# Substitutions in a nanobody designed against Mediator subunit 22

The target is Mediator of RNA polymerase II transcription subunit 22 from Lipomycetaceae.

Target sequence: MSTITPNPIQQSQQRIITINQRINEAANTIVSDYTSIVALAPVAGKDRTTTATETYEIEFHATSIVRAIEDLLMVSRSLKESWILGQVASSFQMNDERA

Starting nanobody (VHH), numbered sequentially along the chain: QLQLVESGGGLVQAGGSLRLSCTASGRTVEMGWFRQGPGKEREFVASIHMVNGITYYADSVKGRFTISRDNAKNTLYLQMNSLKSEDTAVYYCAKALKVTESRGVIYYYGVDVWGKGTRVTVSS

Backbone model:
């Protein structure tokens, strides 16, 4: 006889909050980094020399965007895994209802 | 080449207010305020992205301090209200490469230009 498991509704709600926080933080990072790159970029079509400092800063922001996108991909994988597990459970229930 | 000039510091009684200003001599993207109290390490206070306006605040100043910008004057402001004795410090304007927040913790990167500092003293 198994004991009562922890409250799955509260665990699911906390997981949703954490996932939303990760998504929001990644999105804010991407927007902020993009805005910074645009502010640092030379004007198109003009002979304006970008300094080594500005080049380093642009590269830093681009790397930060890549990291934020990688985090979003990890979140997506986690959600796909959860969705797949839910589909398996639903299919099993349908088979039990036939007489 | 980038120069940051602070002003607005002074002596104020607890519960009072001060407004700090910082004027930058050139283009900046991420700017903020740090402070160093007596015998303490320099700590983050607030930051603003000069283009998109996104702000971050240290927990110790949330609700009491407001950071803002005037892009036409290339100027950063810090409105300090409800001042407490623990706010006594030298306040530094700084240029940062990036400031972000994760799970309530503020992270800052590439702080490479500092102002000379302006002293704020809060008397009890």
């Amino acid at each position: 006889m198994s004991t009562i498991t922890p409250n799955p509704i509260q665990q699911s709600q906390q997981r949703i909050i954490t996932i939303n926080q990760r998504i929001n933080e990644a999105a804010n990072t991407i927007v902020s980094d993009y805005t910074s790159i645009v502010a640092l970029a030379p004007v198109a079509g003009k002979d304006r020399t970008t300094t080594a400092t500005e080049t380093y800063e642009i590269e830093f922001h681009a790397t930060s965007i890549v990291r934020a996108i990688e985090d979003l991909l990890m979140v997506s994988r986690s959600l796909k895994e959860s969705w797949i597990l839910g589909q398996v459970a639903s299919s099993f229930q349908m088979n039990d209802e036939r007489a | 080449q980038l120069q940051l000039v602070e002003s607005g510091g002074g002596l104020v009684q607890a519960g009072g207010s001060l407004r700090l200003s910082c004027t930058a001599s050139g283009r900046t993207v991420e700017m903020g305020w740090f402070r160093q109290g007596p015998g303490k390490e320099r700590e983050f206070v607030a930051s603003i992205h000069m283009v998109n306006g996104i702000t971050y605040y240290a927990d110790s100043v949330k609700g009491r301090f407001t950071i803002s910008r005037d892009n036409a004057k290339n100027t950063l402001y810090l409105q300090m209200n409800s001042l407490k004795s623990e706010d006594t410090a030298v306040y530094y304007c700084a240029k940062a490469l990036k400031v972000t927040e994760s799970r309530g913790v503020i992270y800052y990167y590439g702080v490479d230009v500092w102002g000379k500092g302006t002293r704020v003293t809060v008397s009890s």

All structures and binding outcomes here are computed, and none has been measured.

## 1. His49Asn, Val51Gln and Asn52Thr

With His49Asn, Val51Gln and Asn52Thr in the nanobody, predicted binding weakens. The substitutions replace an imidazole ring and a small hydrophobic group with amides, and an amide with a branched alcohol. Neither this mutant nor the starting design can be placed reliably on the target, so contacts cannot explain the difference. The starting design remains the template, the best design so far and the parent of the next mutant.

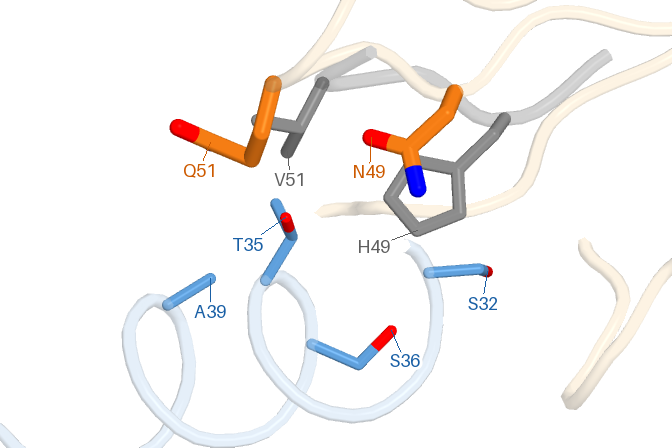
His49Asn and Val51Gln with target Ser32, Thr35, Ser36 and Ala39, showing old side chains in gray, new ones in orange and target residues in blue. Only one of the repeated predictions is pictured each time, with dashes for its possible hydrogen bonds; the text counts only contacts that most of the models share.

## 2. Val29Ile

Modelled binding with Val29Ile improves greatly. The nanobody now adopts a well-defined pose, in which Ile29 rests against Ser36, Ala39 and Leu40 on a target helix. Isoleucine keeps the branching of valine and adds one carbon, which plausibly lets it fill this largely nonpolar patch more completely. The mutant becomes the template.

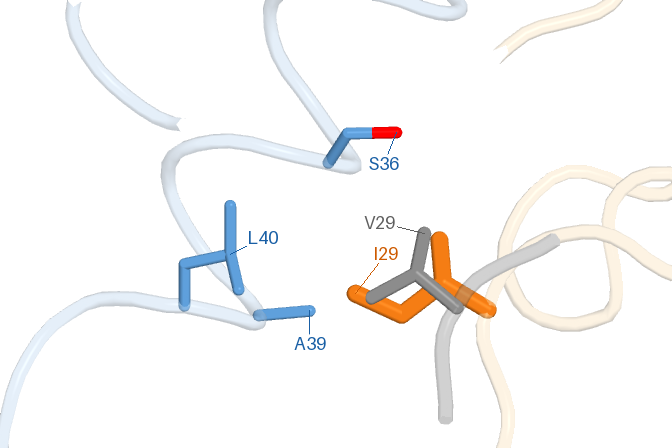
Val29Ile with target Ser36, Ala39 and Leu40.

## 3. Ile54Leu

Ile54Leu leaves computed binding steady relative to the template. Ile54 touches target Asn28 and Val31, whereas leucine, which branches farther from the backbone, reaches only Asn28. Nanobody His49 also loses hydrogen bonds to target Thr35 and the Ser32 backbone, and nanobody Asn52 leaves target Val31. These losses appear to cost little, but with no gain the template keeps isoleucine.

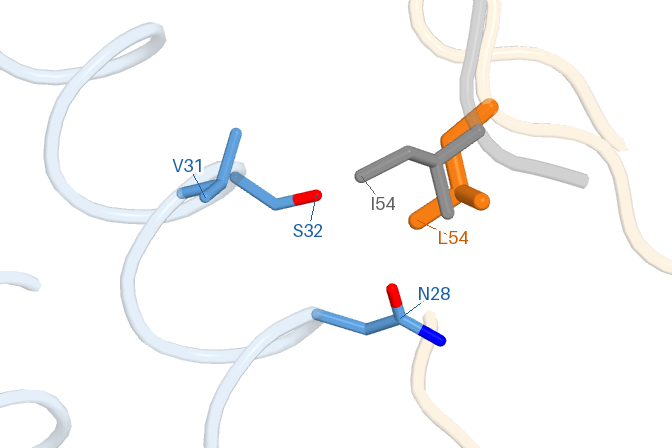
Ile54Leu with target Asn28, Val31 and Ser32.

## 4. Arg103Gln

The Arg103Gln mutant is predicted to bind the target much worse. Arg103 lies near target Arg22, another positive charge, while its backbone forms a hydrogen bond with target Glu25. Glutamine removes the apparent repulsion and keeps the bond, so the local contacts do not explain the decline. Elsewhere, nanobody Asn52 loses its contact with target Val31 and its hydrogen bond to Ser32, although these changes need not be the cause.

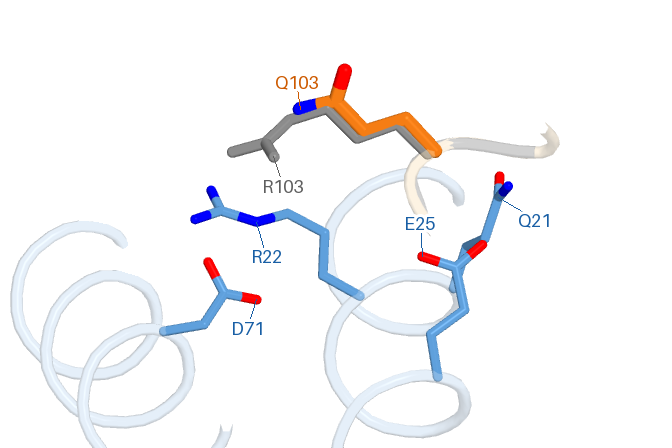
Arg103Gln with target Gln21, Arg22, Glu25 and Asp71.

## 5. Ile54Val, Tyr56His and Lys95His

With Ile54Val, Tyr56His and Lys95His, expected binding weakens sharply. In the template, Ile54 lies against target Asn28 and Val31, while Tyr56 and Lys95 only graze target Asn28 and Glu57, respectively. The mutant has no dependable placement. A smaller hydrophobic surface or the loss of positive charge near Glu57 could contribute, but the effects cannot be separated.

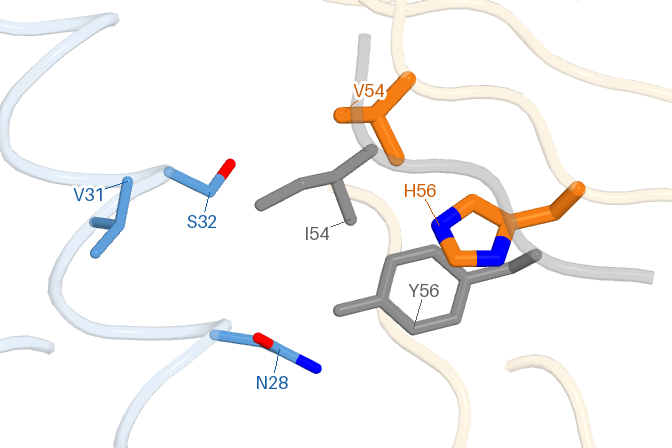
Ile54Val and Tyr56His with target Asn28, Val31 and Ser32.

## 6. Asn52Thr, Ile54Thr and Leu97Lys

Predicted binding with Asn52Thr, Ile54Thr and Leu97Lys worsens greatly, and the pose becomes uncertain. All three original residues engage the target: Asn52 forms hydrogen bonds with its Ser32 and Thr35, Ile54 covers its Asn28 and Val31, and Leu97 sits against its Glu57, Phe60 and His61. Making two hydrophobic side chains polar or charged may undermine the packing, though no single substitution can be blamed.

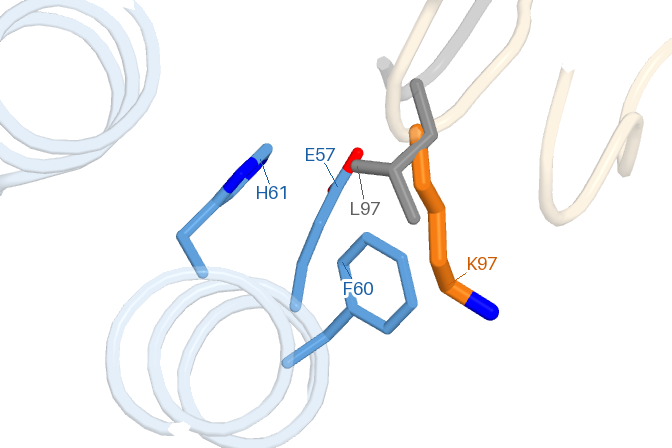
Leu97Lys with target Glu57, Phe60 and His61.

## 7. Arg103Asn

Arg103Asn causes modelled binding to deteriorate steeply against the template. Like glutamine, the shorter asparagine keeps the backbone hydrogen bond to target Glu25 and removes the charge beside target Arg22. Nanobody Asn52 again disengages from target Val31 and Ser32. Both neutral amides therefore fare poorly in this template, for reasons the contacts leave unclear.

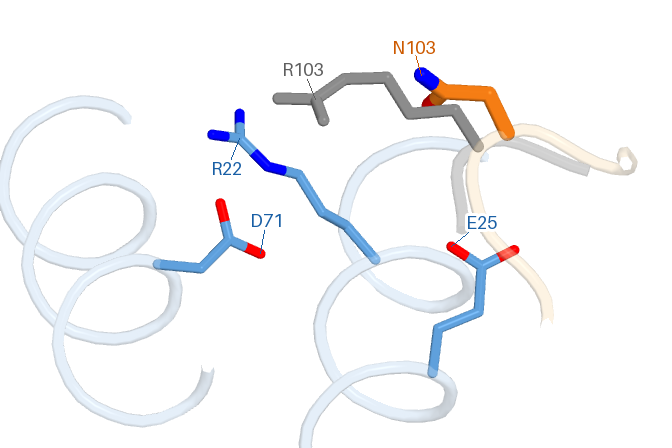
Arg103Asn with target Arg22, Glu25 and Asp71.

## 8. Arg103Lys

The Arg103Lys mutant is expected to bind far more weakly. Lysine retains the positive charge that arginine holds near target Arg22 and Glu25, yet the nanobody no longer settles into a clear pose. Charge alone thus seems insufficient. The length or the flat guanidinium group of arginine may matter in this template, although no specific contact shows how.

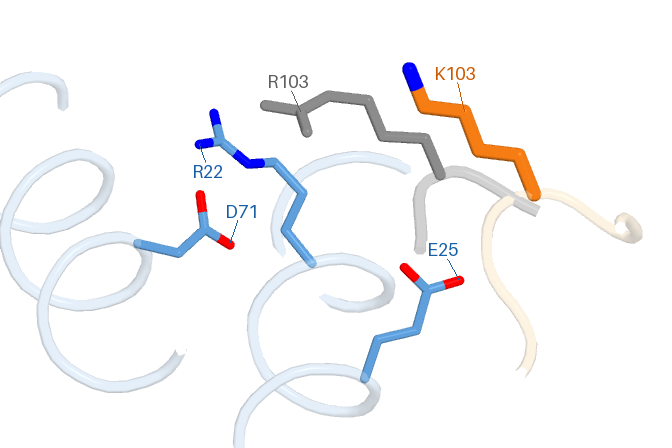
Arg103Lys with target Arg22, Glu25 and Asp71.

## 9. Leu97Asp

With Leu97Asp, computed binding weakens severely, and the arrangement of the complex is unresolved. Leucine offers a nonpolar surface to the rings of target Phe60 and His61 and also touches Glu57. Aspartate in the same place would probably have to shed water while approaching the negative charge of Glu57. Together with the earlier mutant containing Leu97Lys, this suggests that the site prefers a hydrophobic residue.

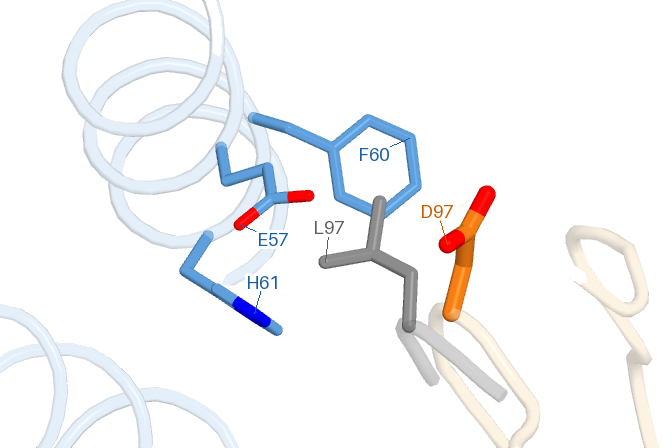
Leu97Asp, with the mutant laid onto the template's pose, beside target Glu57, Phe60 and His61.

## 10. Ser102Arg

Predicted binding with Ser102Arg improves. Serine, in the nanobody's long third binding loop, only brushes target Glu25. The much longer arginine reaches target Asp71 and forms a salt bridge, which likely accounts for the gain even though nanobody Asn52 loses contact with target Val31. Ser102Arg joins Val29Ile in the template.

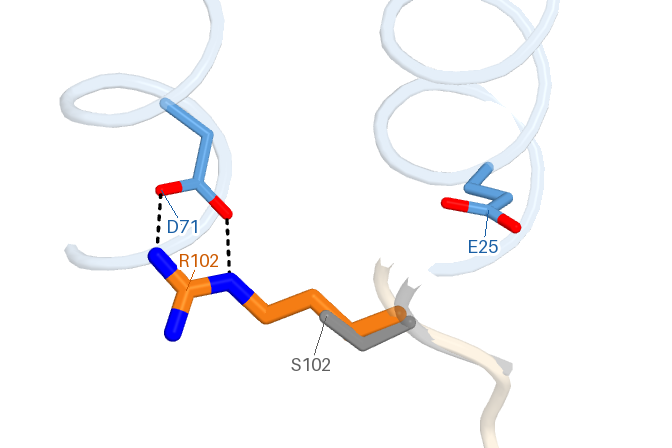
Ser102Arg with target Glu25 and Asp71.

## 11. His49Asn, Glu101Asn and Arg102Lys

His49Asn, Glu101Asn and Arg102Lys together put modelled binding far below that of the template, with no trustworthy pose. In the template, His49 lies against target Ser32 and Thr35 and forms hydrogen bonds with Ser36 and the Ser32 backbone. Asparagine may not span these partners, and lysine at position 102 may reach target Asp71 less readily than arginine. Any benefit from removing the negative charge of Glu101 beside target Glu25 is masked in this combination.

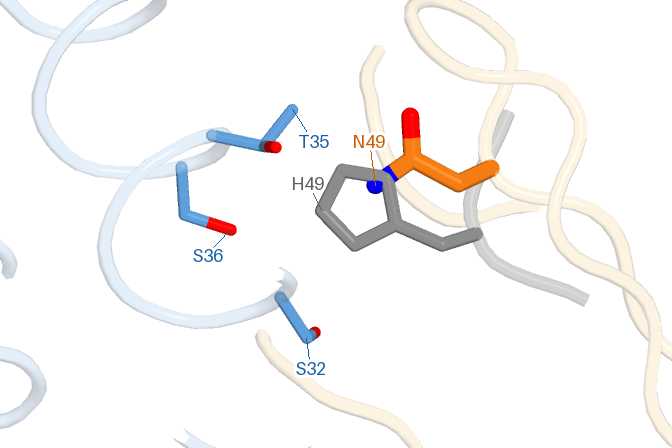
His49Asn with target Ser32, Thr35 and Ser36.

## 12. His49Leu, Tyr56Gln and Lys95Ser

The mutant carrying His49Leu, Tyr56Gln and Lys95Ser is predicted to bind much worse, and its position on the target is ill-defined. A leucine side chain cannot make the hydrogen bonds that His49 forms with target Ser32 and Ser36. Tyr56 only skims target Asn28 and Thr29, as Lys95 does target Glu57, so the histidine is a natural suspect. However, positions 56 and 95 also change in mutant 5, which fares poorly with His49 intact.

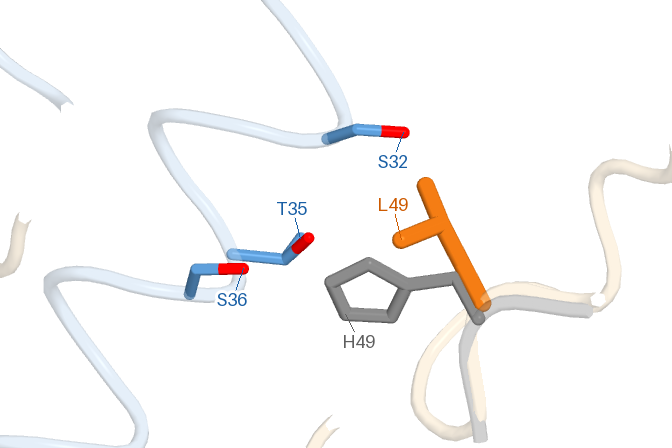
His49Leu, with the mutant laid onto the template's pose, beside target Ser32, Thr35 and Ser36.

## 13. Lys98Ser

With Lys98Ser, expected binding falls sharply. Lys98 links two helical stretches of the target, forming a salt bridge with Asp33 while lying along Phe60 and donating a hydrogen bond to Ser64. Serine touches target Phe60 and His61 and bonds to the latter, but lacks the charge and reach for Asp33.

The pose also shifts. Nanobody Glu30 gains hydrogen bonds to target Ser36 and His61, and target Ser32 trades contacts with nanobody His49 and Asn52 for one with Ile54. The new contacts apparently cannot replace the anchoring that lysine provides.

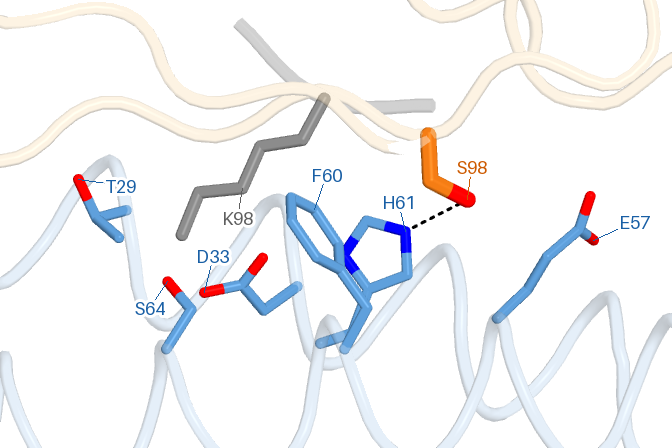
Lys98Ser with target Asp33, Phe60, His61 and Ser64.

## 14. Val51Ile, Asn52Val and Glu101Lys

Computed binding with Val51Ile, Asn52Val and Glu101Lys improves. Positions 51 and 52 both stay against target Thr35, although Val52 gives up the hydrogen bonds that asparagine makes with target Ser32 and Thr35. Lys101 rests against target Glu25, where glutamate had brought two negative charges together. Nanobody Lys98 moves its hydrogen bond from target Ser64 to Ser32 and gains packing against Asp33 and His61.

Relief of repulsion and a more hydrophobic cover for Thr35 are both plausible contributors, but neither is tested alone. All three substitutions enter the template.

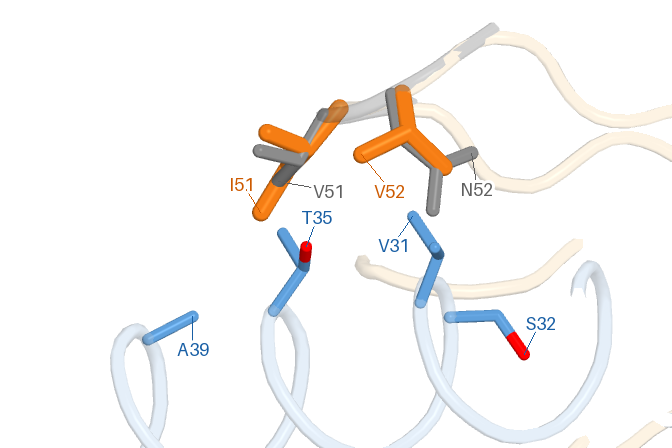
Asn52Val and Val51Ile with target Val31, Ser32, Thr35 and Ala39.

## 15. Arg103Asn in the current template

Arg103Asn now leaves predicted binding level with the template. As in mutant 7, the backbone hydrogen bond to target Glu25 persists and the like-charge pairing with target Arg22 disappears, but the large penalty is absent. The neighboring Lys101 and Arg102 may now secure the nanobody loop, or the result may reflect the replacement of Asn52, whose contacts were disturbed before. The template retains Arg103.

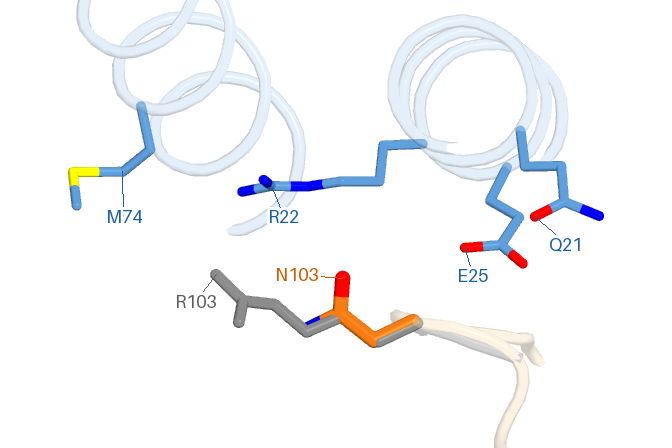
Arg103Asn with target Gln21, Arg22, Glu25 and Met74.

## 16. Thr100Pro

The Thr100Pro mutant is modelled as a much weaker binder. Threonine forms a hydrogen bond with target Thr29, whereas proline makes no consistent contact. Nearby, nanobody Lys98 loses packing against target Asp33 and His61, and nanobody Lys101 against target Glu25. Target Glu57 gains a salt bridge with nanobody Lys95 but also comes close to the like charge of nanobody Asp112. Proline restricts the backbone and lacks an amide hydrogen, so it may distort the loop.

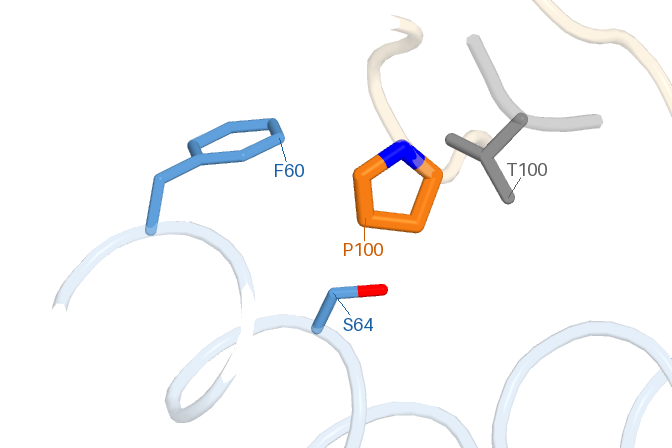
Thr100Pro, with the template laid onto the mutant's pose, shown with target Phe60 and Ser64.

## 17. Lys101Tyr

With Lys101Tyr, predicted binding weakens greatly, and no clear binding orientation emerges. The flexible, positive lysine complements target Glu25, against which it lies. Tyrosine is neutral and carries a rigid, bulky ring, so lost attraction, poor fit or both could be responsible.

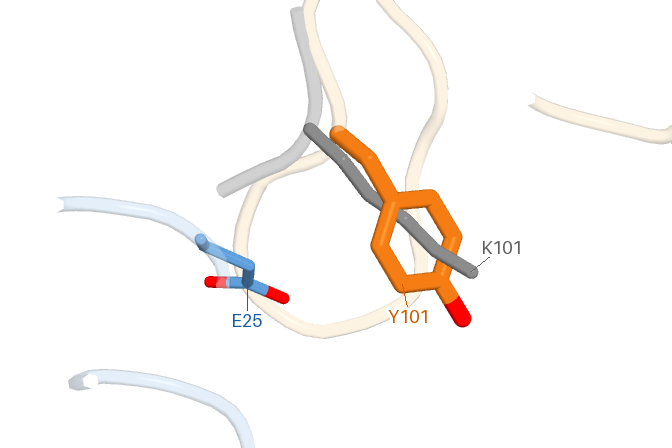
Lys101Tyr with target Glu25.

## 18. Thr100Asn

Expected binding with Thr100Asn holds. Asparagine still touches target Thr29 but loses the hydrogen bond. Nanobody Lys98 returns its own hydrogen bond from target Ser32 to Ser64 and loses packing against Asp33 and His61. The proline mutant shares several of these losses, so its penalty more likely reflects backbone constraint than the missing Thr29 bond. The template keeps Thr100.

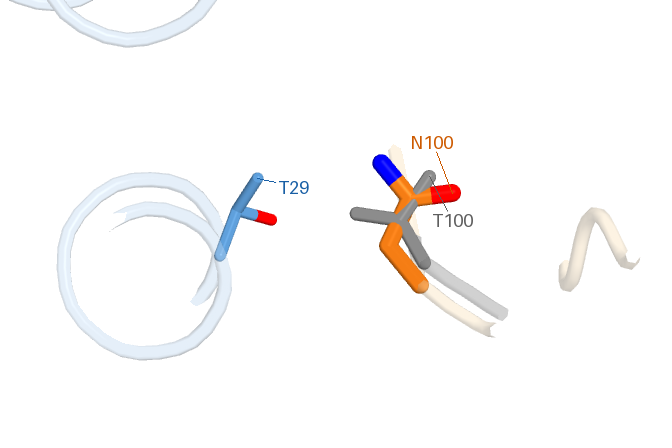
Thr100Asn with target Thr29.

## 19. Val52Phe

The Val52Phe mutant is predicted to bind about as well as the template. Valine contacts only target Thr35, while the aromatic ring extends to Val31 and Ser32 as well. However, nanobody Ile54 loses contact with target Val31, and nanobody Lys98 loses its hydrogen bond to target Ser32. The larger residue seems to take over surface that was already engaged, and it is not carried forward.

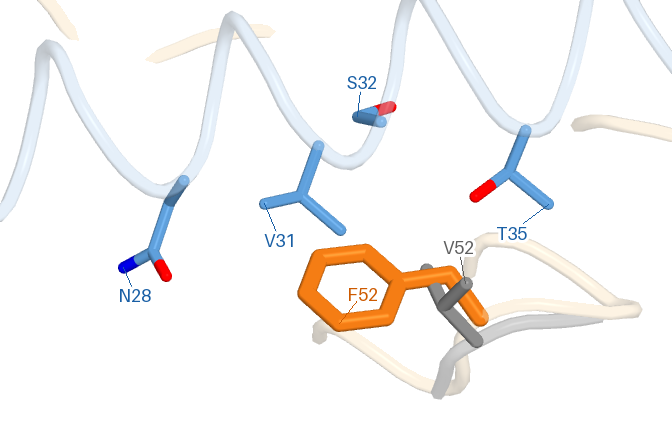
Val52Phe with target Asn28, Val31, Ser32 and Thr35.

## Final design and target preferences

The best design is mutant 14, which carries Val29Ile, Val51Ile, Asn52Val, Glu101Lys and Ser102Arg. Its interface is modelled with confidence, and it is predicted to bind far better than the starting nanobody.

Final sequence: QLQLVESGGGLVQAGGSLRLSCTASGRTIEMGWFRQGPGKEREFVASIHMIVGITYYADSVKGRFTISRDNAKNTLYLQMNSLKSEDTAVYYCAKALKVTKRRGVIYYYGVDVWGKGTRVTVSS

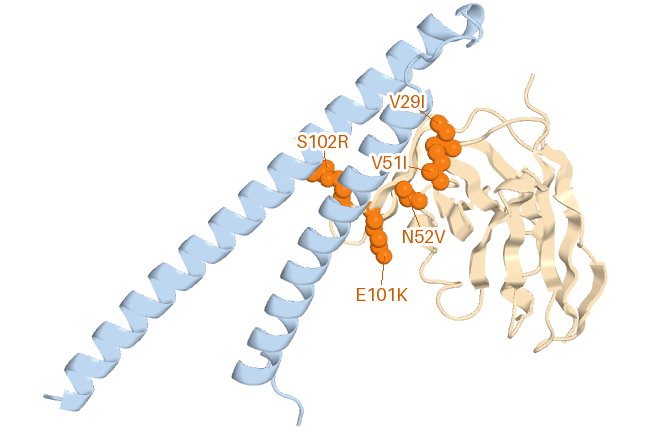
The final complex, with the target in pale blue, the nanobody in pale orange and side chains that differ from the start as orange spheres.

On this helical surface, the predictions favor two hydrophobic anchors: isoleucine at nanobody position 29 against target Ala39 and Leu40, and leucine at 97 against target Phe60 and His61. Nonpolar residues at 51, 52 and 54 cover target Asn28, Val31 and Thr35, and nanobody His49 adds hydrogen bonds to target Ser32 and Ser36, although its importance is not isolated. The predictions also favor long, positive side chains facing the target's acids, with Lys98 at target Asp33, Lys101 at target Glu25 and Arg102 at target Asp71.

Leucine at 54, phenylalanine at 52 and asparagine at 100 are tolerated without predicted gain. Arginine is the safer choice at 103, where tolerance of asparagine depends on the rest of the design. The predictions disfavor the smaller valine at 29, an acid at 97, a short neutral side chain at 98, proline at 100 and tyrosine at 101.